Mutations at an antibody Fv interface with the HTH arsR-type domain of a cyanobacterial protein

The target is an HTH arsR-type domain-containing protein from Cyanobacteriota; domains of this family are typically DNA-binding transcriptional regulators. The site poses a problem of mixed charge. Acidic D21, D25, E35 and E69 lie among basic R24, R60, R73 and R77, so a charged binder side chain may meet a partner and a repelling neighbor at once. Between them, the loop from R24 to L28 offers a small, less polar surface at G26, P27 and L28, and A32, E35 and H36 lie on a nearby helix. The binder is an antibody Fv with a heavy chain (HC) and a light chain (LC), each numbered sequentially from its first residue. All structures and rankings here were computed, not measured, so every effect on binding is a prediction.

Target sequence: MDVLAEYFKVFSEPNRLAVLDALRDGPLNVTAVVEHTGLSQALVSKHLKLLTIAGVVQRRPQGSLVFYEVSDRAVFRLITQAEKLLLATRRQQLDALAASL

Starting Fv, the first current lead: VH: QVQLVQSGGGLVKPGGSLRLSCAASGFELDRYRMSWIRQAPGKGLEWVSDIFGDDEDIEYADFVKGRLTISRDNVKNSMYLHMNSLRVEDTAVYYCARLLYPDAVWGQGTLVTVSA VL: EIVMTQSPGTLSLSPGETATLSCRASQMLKNNRFAWYQQRRGQAPRLLIYGAKRRATDTPDRFRGSGSGTDFILTISRLEPEDFAVYYCQYSYDTGITFGQGTKLEIK

The predicted pose of the binder on its target:
Amino acid sequence: MDVLAEYFKVFSEPNRLAVLDALRDGPLNVTAVVEHTGLSQALVSKHLKLLTIAGVVQRRPQGSLVFYEVSDRAVFRLITQAEKLLLATRRQQLDALAASL
Amino acid sequence: QVQLVQSGGGLVKPGGSLRLSCAASGFELDRYRMSWIRQAPGKGLEWVSDIFGDDEDIEYADFVKGRLTISRDNVKNSMYLHMNSLRVEDTAVYYCARLLYPDAVWGQGTLVTVSA
Amino acid sequence: EIVMTQSPGTLSLSPGETATLSCRASQMLKNNRFAWYQQRRGQAPRLLIYGAKRRATDTPDRFRGSGSGTDFILTISRLEPEDFAVYYCQYSYDTGITFGQGTKLEIK
Repeated sequence: MDVLAEYFKVFSEPNRLAVLDALRDGPLNVTAVVEHTGLSQALVSKHLKLLTIAGVVQRRPQGSLVFYEVSDRAVFRLITQAEKLLLATRRQQLDALAASL
Repeated sequence: QVQLVQSGGGLVKPGGSLRLSCAASGFELDRYRMSWIRQAPGKGLEWVSDIFGDDEDIEYADFVKGRLTISRDNVKNSMYLHMNSLRVEDTAVYYCARLLYPDAVWGQGTLVTVSA
Repeated sequence: EIVMTQSPGTLSLSPGETATLSCRASQMLKNNRFAWYQQRRGQAPRLLIYGAKRRATDTPDRFRGSGSGTDFILTISRLEPEDFAVYYCQYSYDTGITFGQGTKLEIK
């Protein structure tokens, strides 16, 4: 339970989700992630480190540059499934309100 | 430096088959989402298919209906579009692309003509 | 299924003028997955703007992207002869990619 809870905490920060999403289509270095997200380099580096420690992202040195890539793309399917559940819940809440009027 | 070079294509009769090739240089093709996009003469861009990842995470546009299949050869650093049961409406320039921002890369395009 | 509709279909202007191109989506989009492409006659498309407002590598600063959600704008200031081309909006979602139908920017 504690390990699973710590894993889910990785996804509970909007800027960290934005950093992760920037890597959706392939490896990027820190500069490219900064350009993608519009976040400061310090904030991007912090979130890339946290994602790396959690095993969601991995570092890939390539010459003098360091690229980051997603360890397993299944993480995006997890996020998509969570979004689907959220929308379904919001829909049911709206339908229930309408029926009560 | 980073480049996609296409080959294949040509004239084929309806019901025929072709294989389009896209060779990457300057990057490892299997680490990126790679796309096929087509453009009929005088028309707009239309997405065909994507391939990404070790498990070959593959997506197709609805119009494909199993007639076009994407594949990848990591040793040759190349991807392919296998075209079967071709129709006249498949006539287009076919592009391979890496649509990764900020440095998207497009191949030069390959003309496929399907004509009786 | 996401449909993107560009307007106008054709825009006729002179060099030095400012062009405003619109792309409207059938659903709310995530801005970070929205892009603009340029296609000059006889060439492959070229990325201009990504993340709705970020200029791609080598995109001149006269190109500016704006908008969010369902309504996106490409503004091209001080039109140069090489800017007369077709422009496409593009969106990448989990299971596919969609393009707008294009806006042709032609010399008046």

1. Trial 1 tested HC Y101F in CDR-H3. It ranked about level with the current lead, which was kept. Y101 had only slight contact with target L28 and H36, and F101 had the same. The mutation removed a hydroxyl but kept the aromatic ring, and the hydroxyl had no evident role in this pose, which may be why little changed.

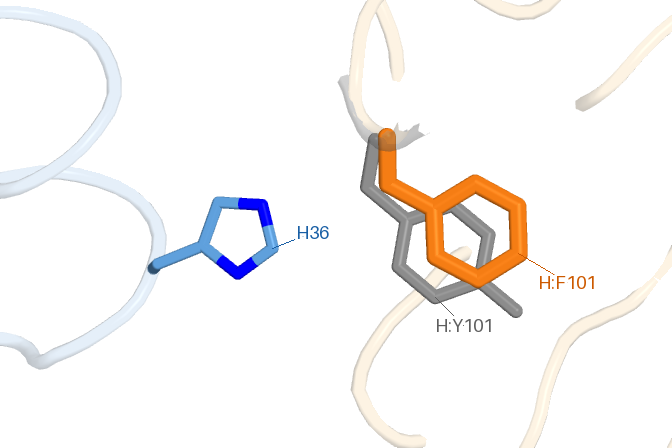
Close-up of HC Y101F near target H36, with the old side chain in gray, the new one in orange and target residues in blue. In every panel, a dashed line is a polar contact in that particular model; a bond that most other predictions lack is treated as absent in the text.

2. Trial 2 combined HC R33D in CDR-H1 with LC R33Y in CDR-L1. The pair ranked far worse and was not carried forward. In the current lead, HC R33 formed a salt bridge and a backbone-to-backbone H-bond with target D25, while LC R33 formed a salt bridge with D21 and lay against R24. The model did not settle on a reliable pose for the variant, so its new contacts cannot be read. Removing two positive charges that faced acidic residues probably contributed, though the trial cannot divide the loss between them.

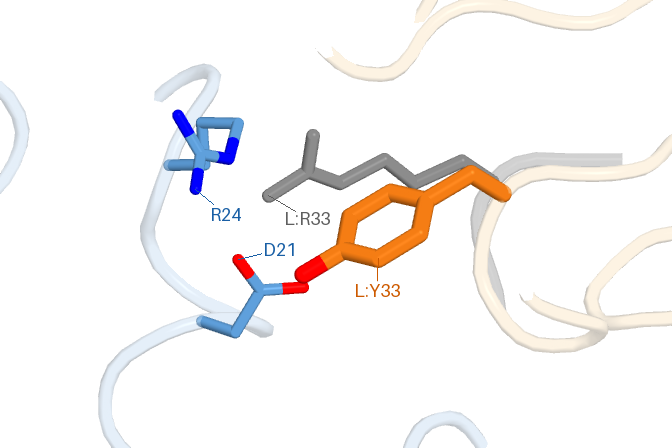
Close-up of LC R33Y near target D21 and R24, with the variant laid onto the earlier design's pose.

3. Trial 3 tested LC Y50S, in the light-chain framework. It was predicted to leave the complex about as stable as before, and the current lead stayed. Y50 had rested on target E35 and H36; the smaller S50 had no lasting contact. Elsewhere, HC D57 lost its salt bridge with R77, while HC Y32 gained an H-bond to the backbone of P27, HC P102 reached A32 and LC R54 reached G38. These gains may have offset the losses.

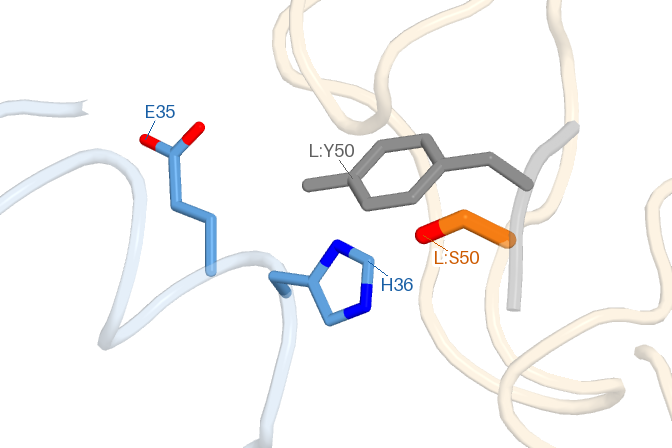
Close-up of LC Y50S near target E35 and H36.

4. Trial 4 paired HC F52Y in CDR-H2 with HC L100Q in CDR-H3. No clear change in rank followed, and neither mutation was kept. Y52 still touched target R73 but no longer D25. Q100 kept the contacts of L100 with D25, G26 and L28 and added H-bonds to the backbone of G26 and P27. The added polar contacts brought no predicted net gain, perhaps because Q100 gave up some of leucine's nonpolar character.

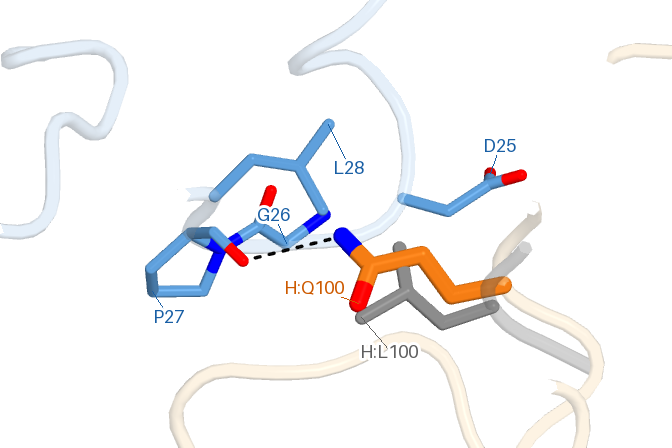
Close-up of HC L100Q near target D25, G26, P27 and L28.

5. Trial 5 tested LC R33Q on its own. It was expected to hurt binding, so R33 remained. The arginine's salt bridge with target D21 disappeared, and Q33 made only light contact with D21, R24 and D25. LC Y50 also lost its contact with H36, and LC K30 came close to the like-charged R24. Glutamine is polar but uncharged, so it could not replace the ionic attraction to D21, a plausible reason for the decline.

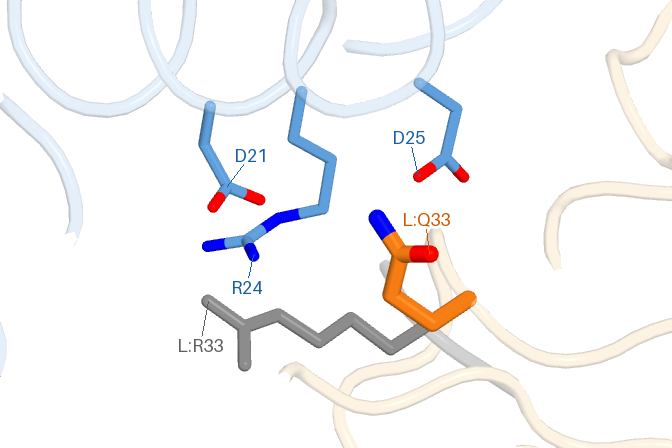
Close-up of LC R33Q near target D21, R24 and D25.

6. Trial 6 tested LC R54F in CDR-L2. It ranked better and became the current lead, so F54 was carried forward. R54 had made an H-bond to the backbone of target E35; F54 instead lay against E35. Nearby, LC K30 exchanged a salt bridge with E83 for one with D21, and LC N32 exchanged its H-bond to D21 for contact with H36 and an H-bond to that residue's backbone. LC R33 lost its contact with R24. The large nonpolar ring may suit this spot, but the shifts in CDR-L1 could also have contributed.

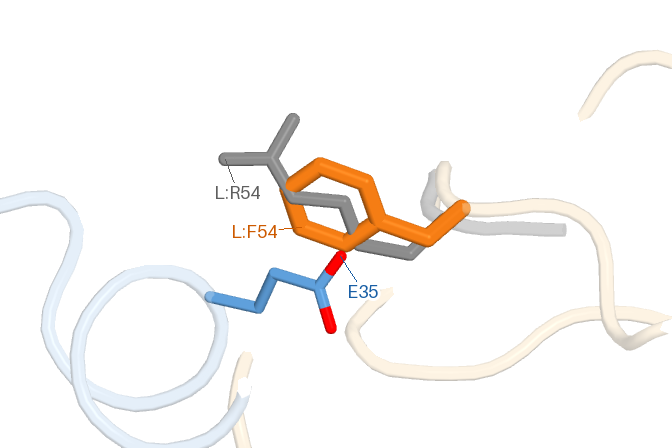
Close-up of LC R54F near target E35, with the old binder laid onto the new pose.

7. Trial 7 tested LC N32H in CDR-L1. The variant and the current lead were practically tied, and N32 was retained. H32 still rested on target H36 but lost asparagine's H-bond to the H36 backbone. The remaining contact, made by a larger ring, may have compensated for the lost H-bond.

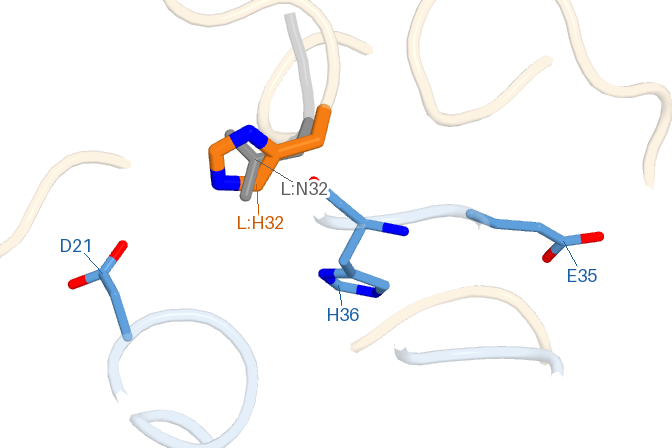
Close-up of LC N32H near target D21, E35 and H36.

8. Trial 8 tested LC S92R in CDR-L3. It was predicted to destabilize the complex strongly and was rejected. S92 had no lasting target contact, whereas R92 formed a salt bridge with target D25. At the same time, HC D57 lost its salt bridge with R77, LC K30 lost its salt bridge with D21, and LC D94 lost its contact with R24. One new ionic pair apparently did not repay the disruption of several existing contacts.

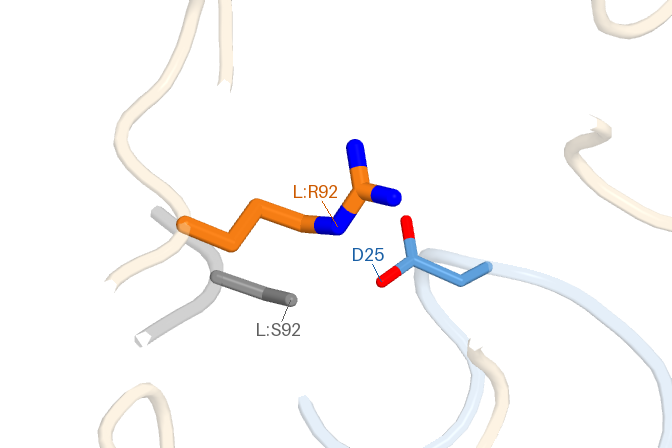
Close-up of LC S92R near target D25.

9. Trial 9 tested LC K30L in CDR-L1. It ranked far worse, and K30 was kept. The lysine's salt bridge with target D21 was lost, leaving L30 with only a weak contact to E83. LC N32 turned back to D21, LC R33 formed a salt bridge with E83, and LC Y50 gained an H-bond to the backbone of E35. HC L100 lost contact with G26, however, and HC Y101 lost its backbone H-bond to H36. Leucine cannot supply a positive charge to this acidic surroundings, which probably explains part of the drop.

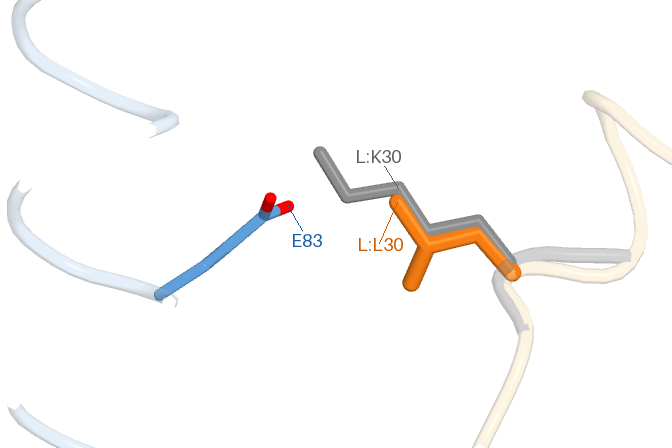
Close-up of LC K30L near target E83, with the old binder laid onto the new pose.

10. Trial 10 joined HC L100I in CDR-H3 with LC D94P in CDR-L3. The pair was expected to help, and both mutations entered the current lead. I100 kept the contacts of L100 with target D25, G26 and L28. D94 had formed a salt bridge with R24 but also sat near the like-charged D21; P94 kept contact with R24 without the charge. LC R33 gained a salt bridge with D25 and an H-bond to the backbone of D21, while LC K30 lost its salt bridge with D21 and HC Y101 lost its side-chain contact with H36. Relief of repulsion near D21 is one possible reason, but the two mutations were not tested apart.

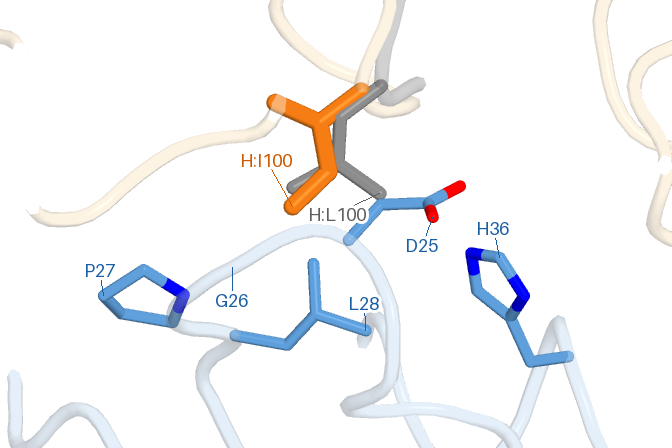
Close-up of HC L100I near target D25, G26, P27, L28 and H36.

11. Trial 11 tested HC D54E in CDR-H2. It ranked much the same as the current lead, and D54 stayed. Neither side chain had a lasting target contact, and both carry a negative charge, so a small effect is unsurprising. LC K30 regained its salt bridge with target D21, yet no clear gain in rank came with it.

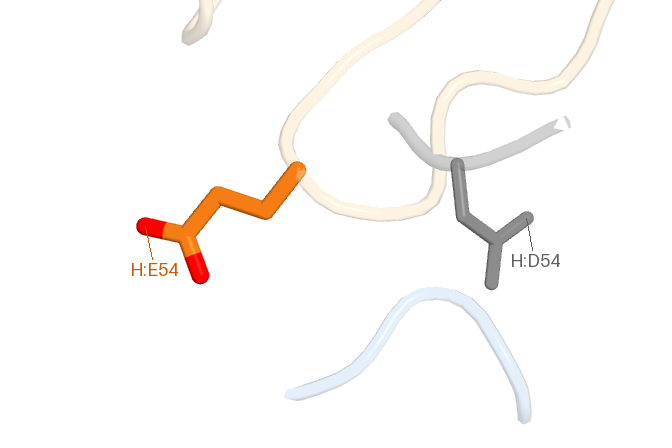
Close-up of HC D54E, with the old binder laid onto the new pose and no target residue close enough to be drawn.

12. Trial 12 combined HC G53I in CDR-H2 with LC N32Y in CDR-L1. The double variant ranked worse, and both mutations were dropped. I53 gained fuller contact with target R73, but neighboring HC F52 lost D25. Y32 remained against H36 and formed an H-bond to D21, in place of asparagine's H-bond to the H36 backbone. Added bulk may have disturbed the existing fit, though which mutation mattered more is unknown.

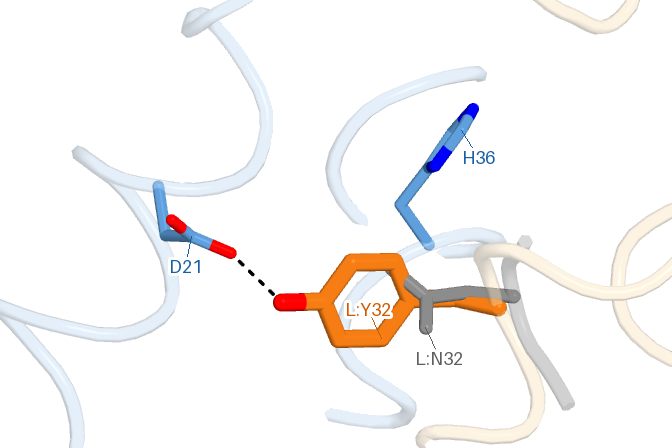
Close-up of LC N32Y near target D21 and H36.

13. Trial 13 paired HC R31D in CDR-H1 with HC Y101S in CDR-H3. It was predicted to destabilize the complex by a large margin, and the current lead was unchanged. R31 had formed a salt bridge with target E69 and rested on P27 and R60, despite the like charge of R60. Y101 had made a backbone H-bond to H36. No dependable pose emerged for the variant. An aspartate facing E69 would replace attraction with repulsion, a likely contributor, but the effect of Y101S remains unseparated.

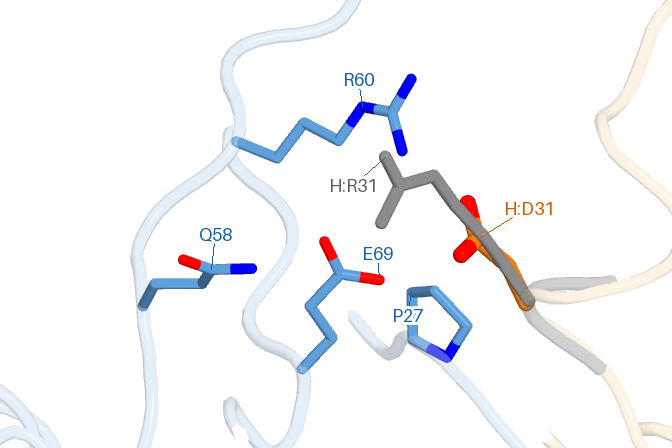
Close-up of HC R31D near target P27, Q58, R60 and E69, with the variant laid onto the earlier design's pose.

14. Trial 14 combined LC N32T in CDR-L1 with LC P94L in CDR-L3. The result ranked far worse, so N32 and P94 stayed. T32 kept only slight contact with target D21 and H36, without asparagine's H-bond to the H36 backbone. L94 left R24 for F76 and R77. LC R33 lost its H-bond to the D21 backbone, and LC K30 paired with E83 while lying near the like-charged R24. The loss of polar contacts in CDR-L1 may have contributed, but the pair does not show which mutation did the harm.

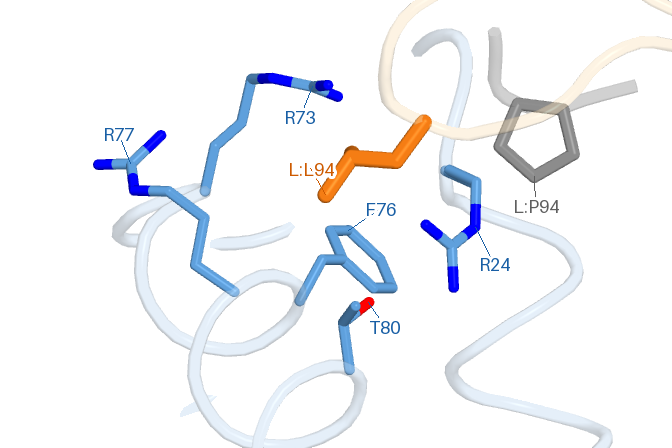
Close-up of LC P94L near target R24, R73, F76, R77 and T80.

15. Trial 15 tested LC Y50F in the framework. It was expected to hurt, and Y50 was retained. In this lead, Y50 both rested on target E35 and formed an H-bond to it; F50 kept only the first contact. The missing hydroxyl, and with it the H-bond, is the simplest explanation.

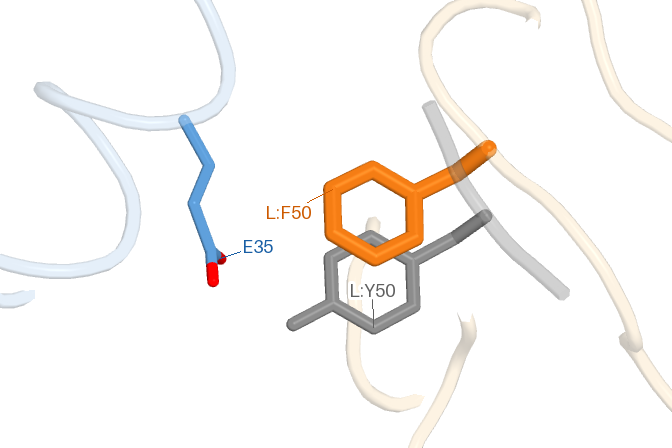
Close-up of LC Y50F near target E35.

16. Trial 16 tested HC F52T in CDR-H2. It ranked worse than the current lead, and F52 was kept. The phenylalanine had lain against target D25, G26 and R73, whereas T52 touched only R73. Threonine's smaller, non-aromatic side chain probably left part of that surface uncovered.

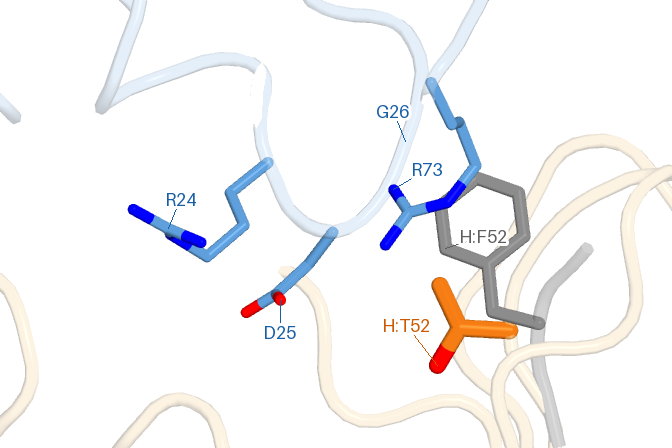
Close-up of HC F52T near target R24, D25, G26 and R73.

The best design overall was therefore the lead from trial 10, which carries LC R54F, HC L100I and LC D94P. It was predicted to rank far better than the starting Fv, with moderate confidence in its modeled interface.

Final Fv: VH: QVQLVQSGGGLVKPGGSLRLSCAASGFELDRYRMSWIRQAPGKGLEWVSDIFGDDEDIEYADFVKGRLTISRDNVKNSMYLHMNSLRVEDTAVYYCARLIYPDAVWGQGTLVTVSA VL: EIVMTQSPGTLSLSPGETATLSCRASQMLKNNRFAWYQQRRGQAPRLLIYGAKFRATDTPDRFRGSGSGTDFILTISRLEPEDFAVYYCQYSYPTGITFGQGTKLEIK

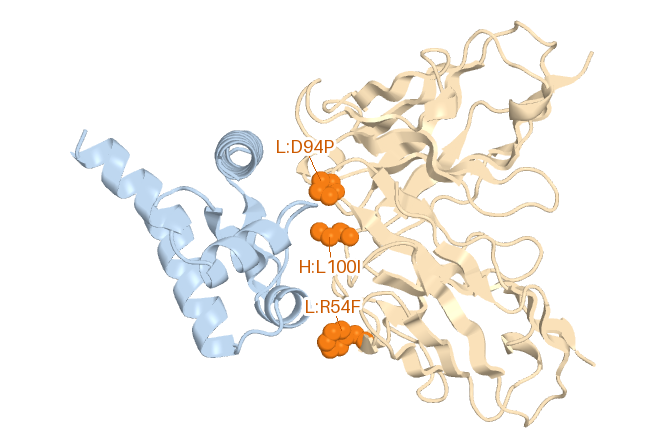
The whole final complex, with the target in pale blue, the binder in pale orange and the side chains that differ from the start as orange spheres.

The predictions favor a binder that matches this target's charges locally. LC R33 is the clearest case: its positive charge served D21 and later D25, and glutamine alone ranked worse. LC K30 also favored a positive charge over leucine, although its acidic partner shifted between poses. HC R31 and R33 appear to need positive charge opposite E69 and D25, but their replacements were tested only in pairs. HC D57 supplied the opposite charge to R73 and R77 and was never mutated.

Around the loop, HC F52 favored an aromatic side chain over threonine, and HC position 100 accepted leucine or isoleucine; glutamine there, tested with F52Y, brought no gain. HC Y101 tolerated phenylalanine. Near the helix, a large nonpolar ring at LC 54 was favored beside E35. LC Y50 was context-dependent: serine was neutral in the starting design, but phenylalanine hurt once the tyrosine had an H-bond to E35. LC N32 tolerated histidine, while the tyrosine and threonine results remain tied to their partner mutations. Proline at LC 94 looks promising, with the same caution.

The predictions advise against reversing charge opposite an acidic residue, and against adding an arginine at LC 92 for a single new salt bridge when established contacts may be lost.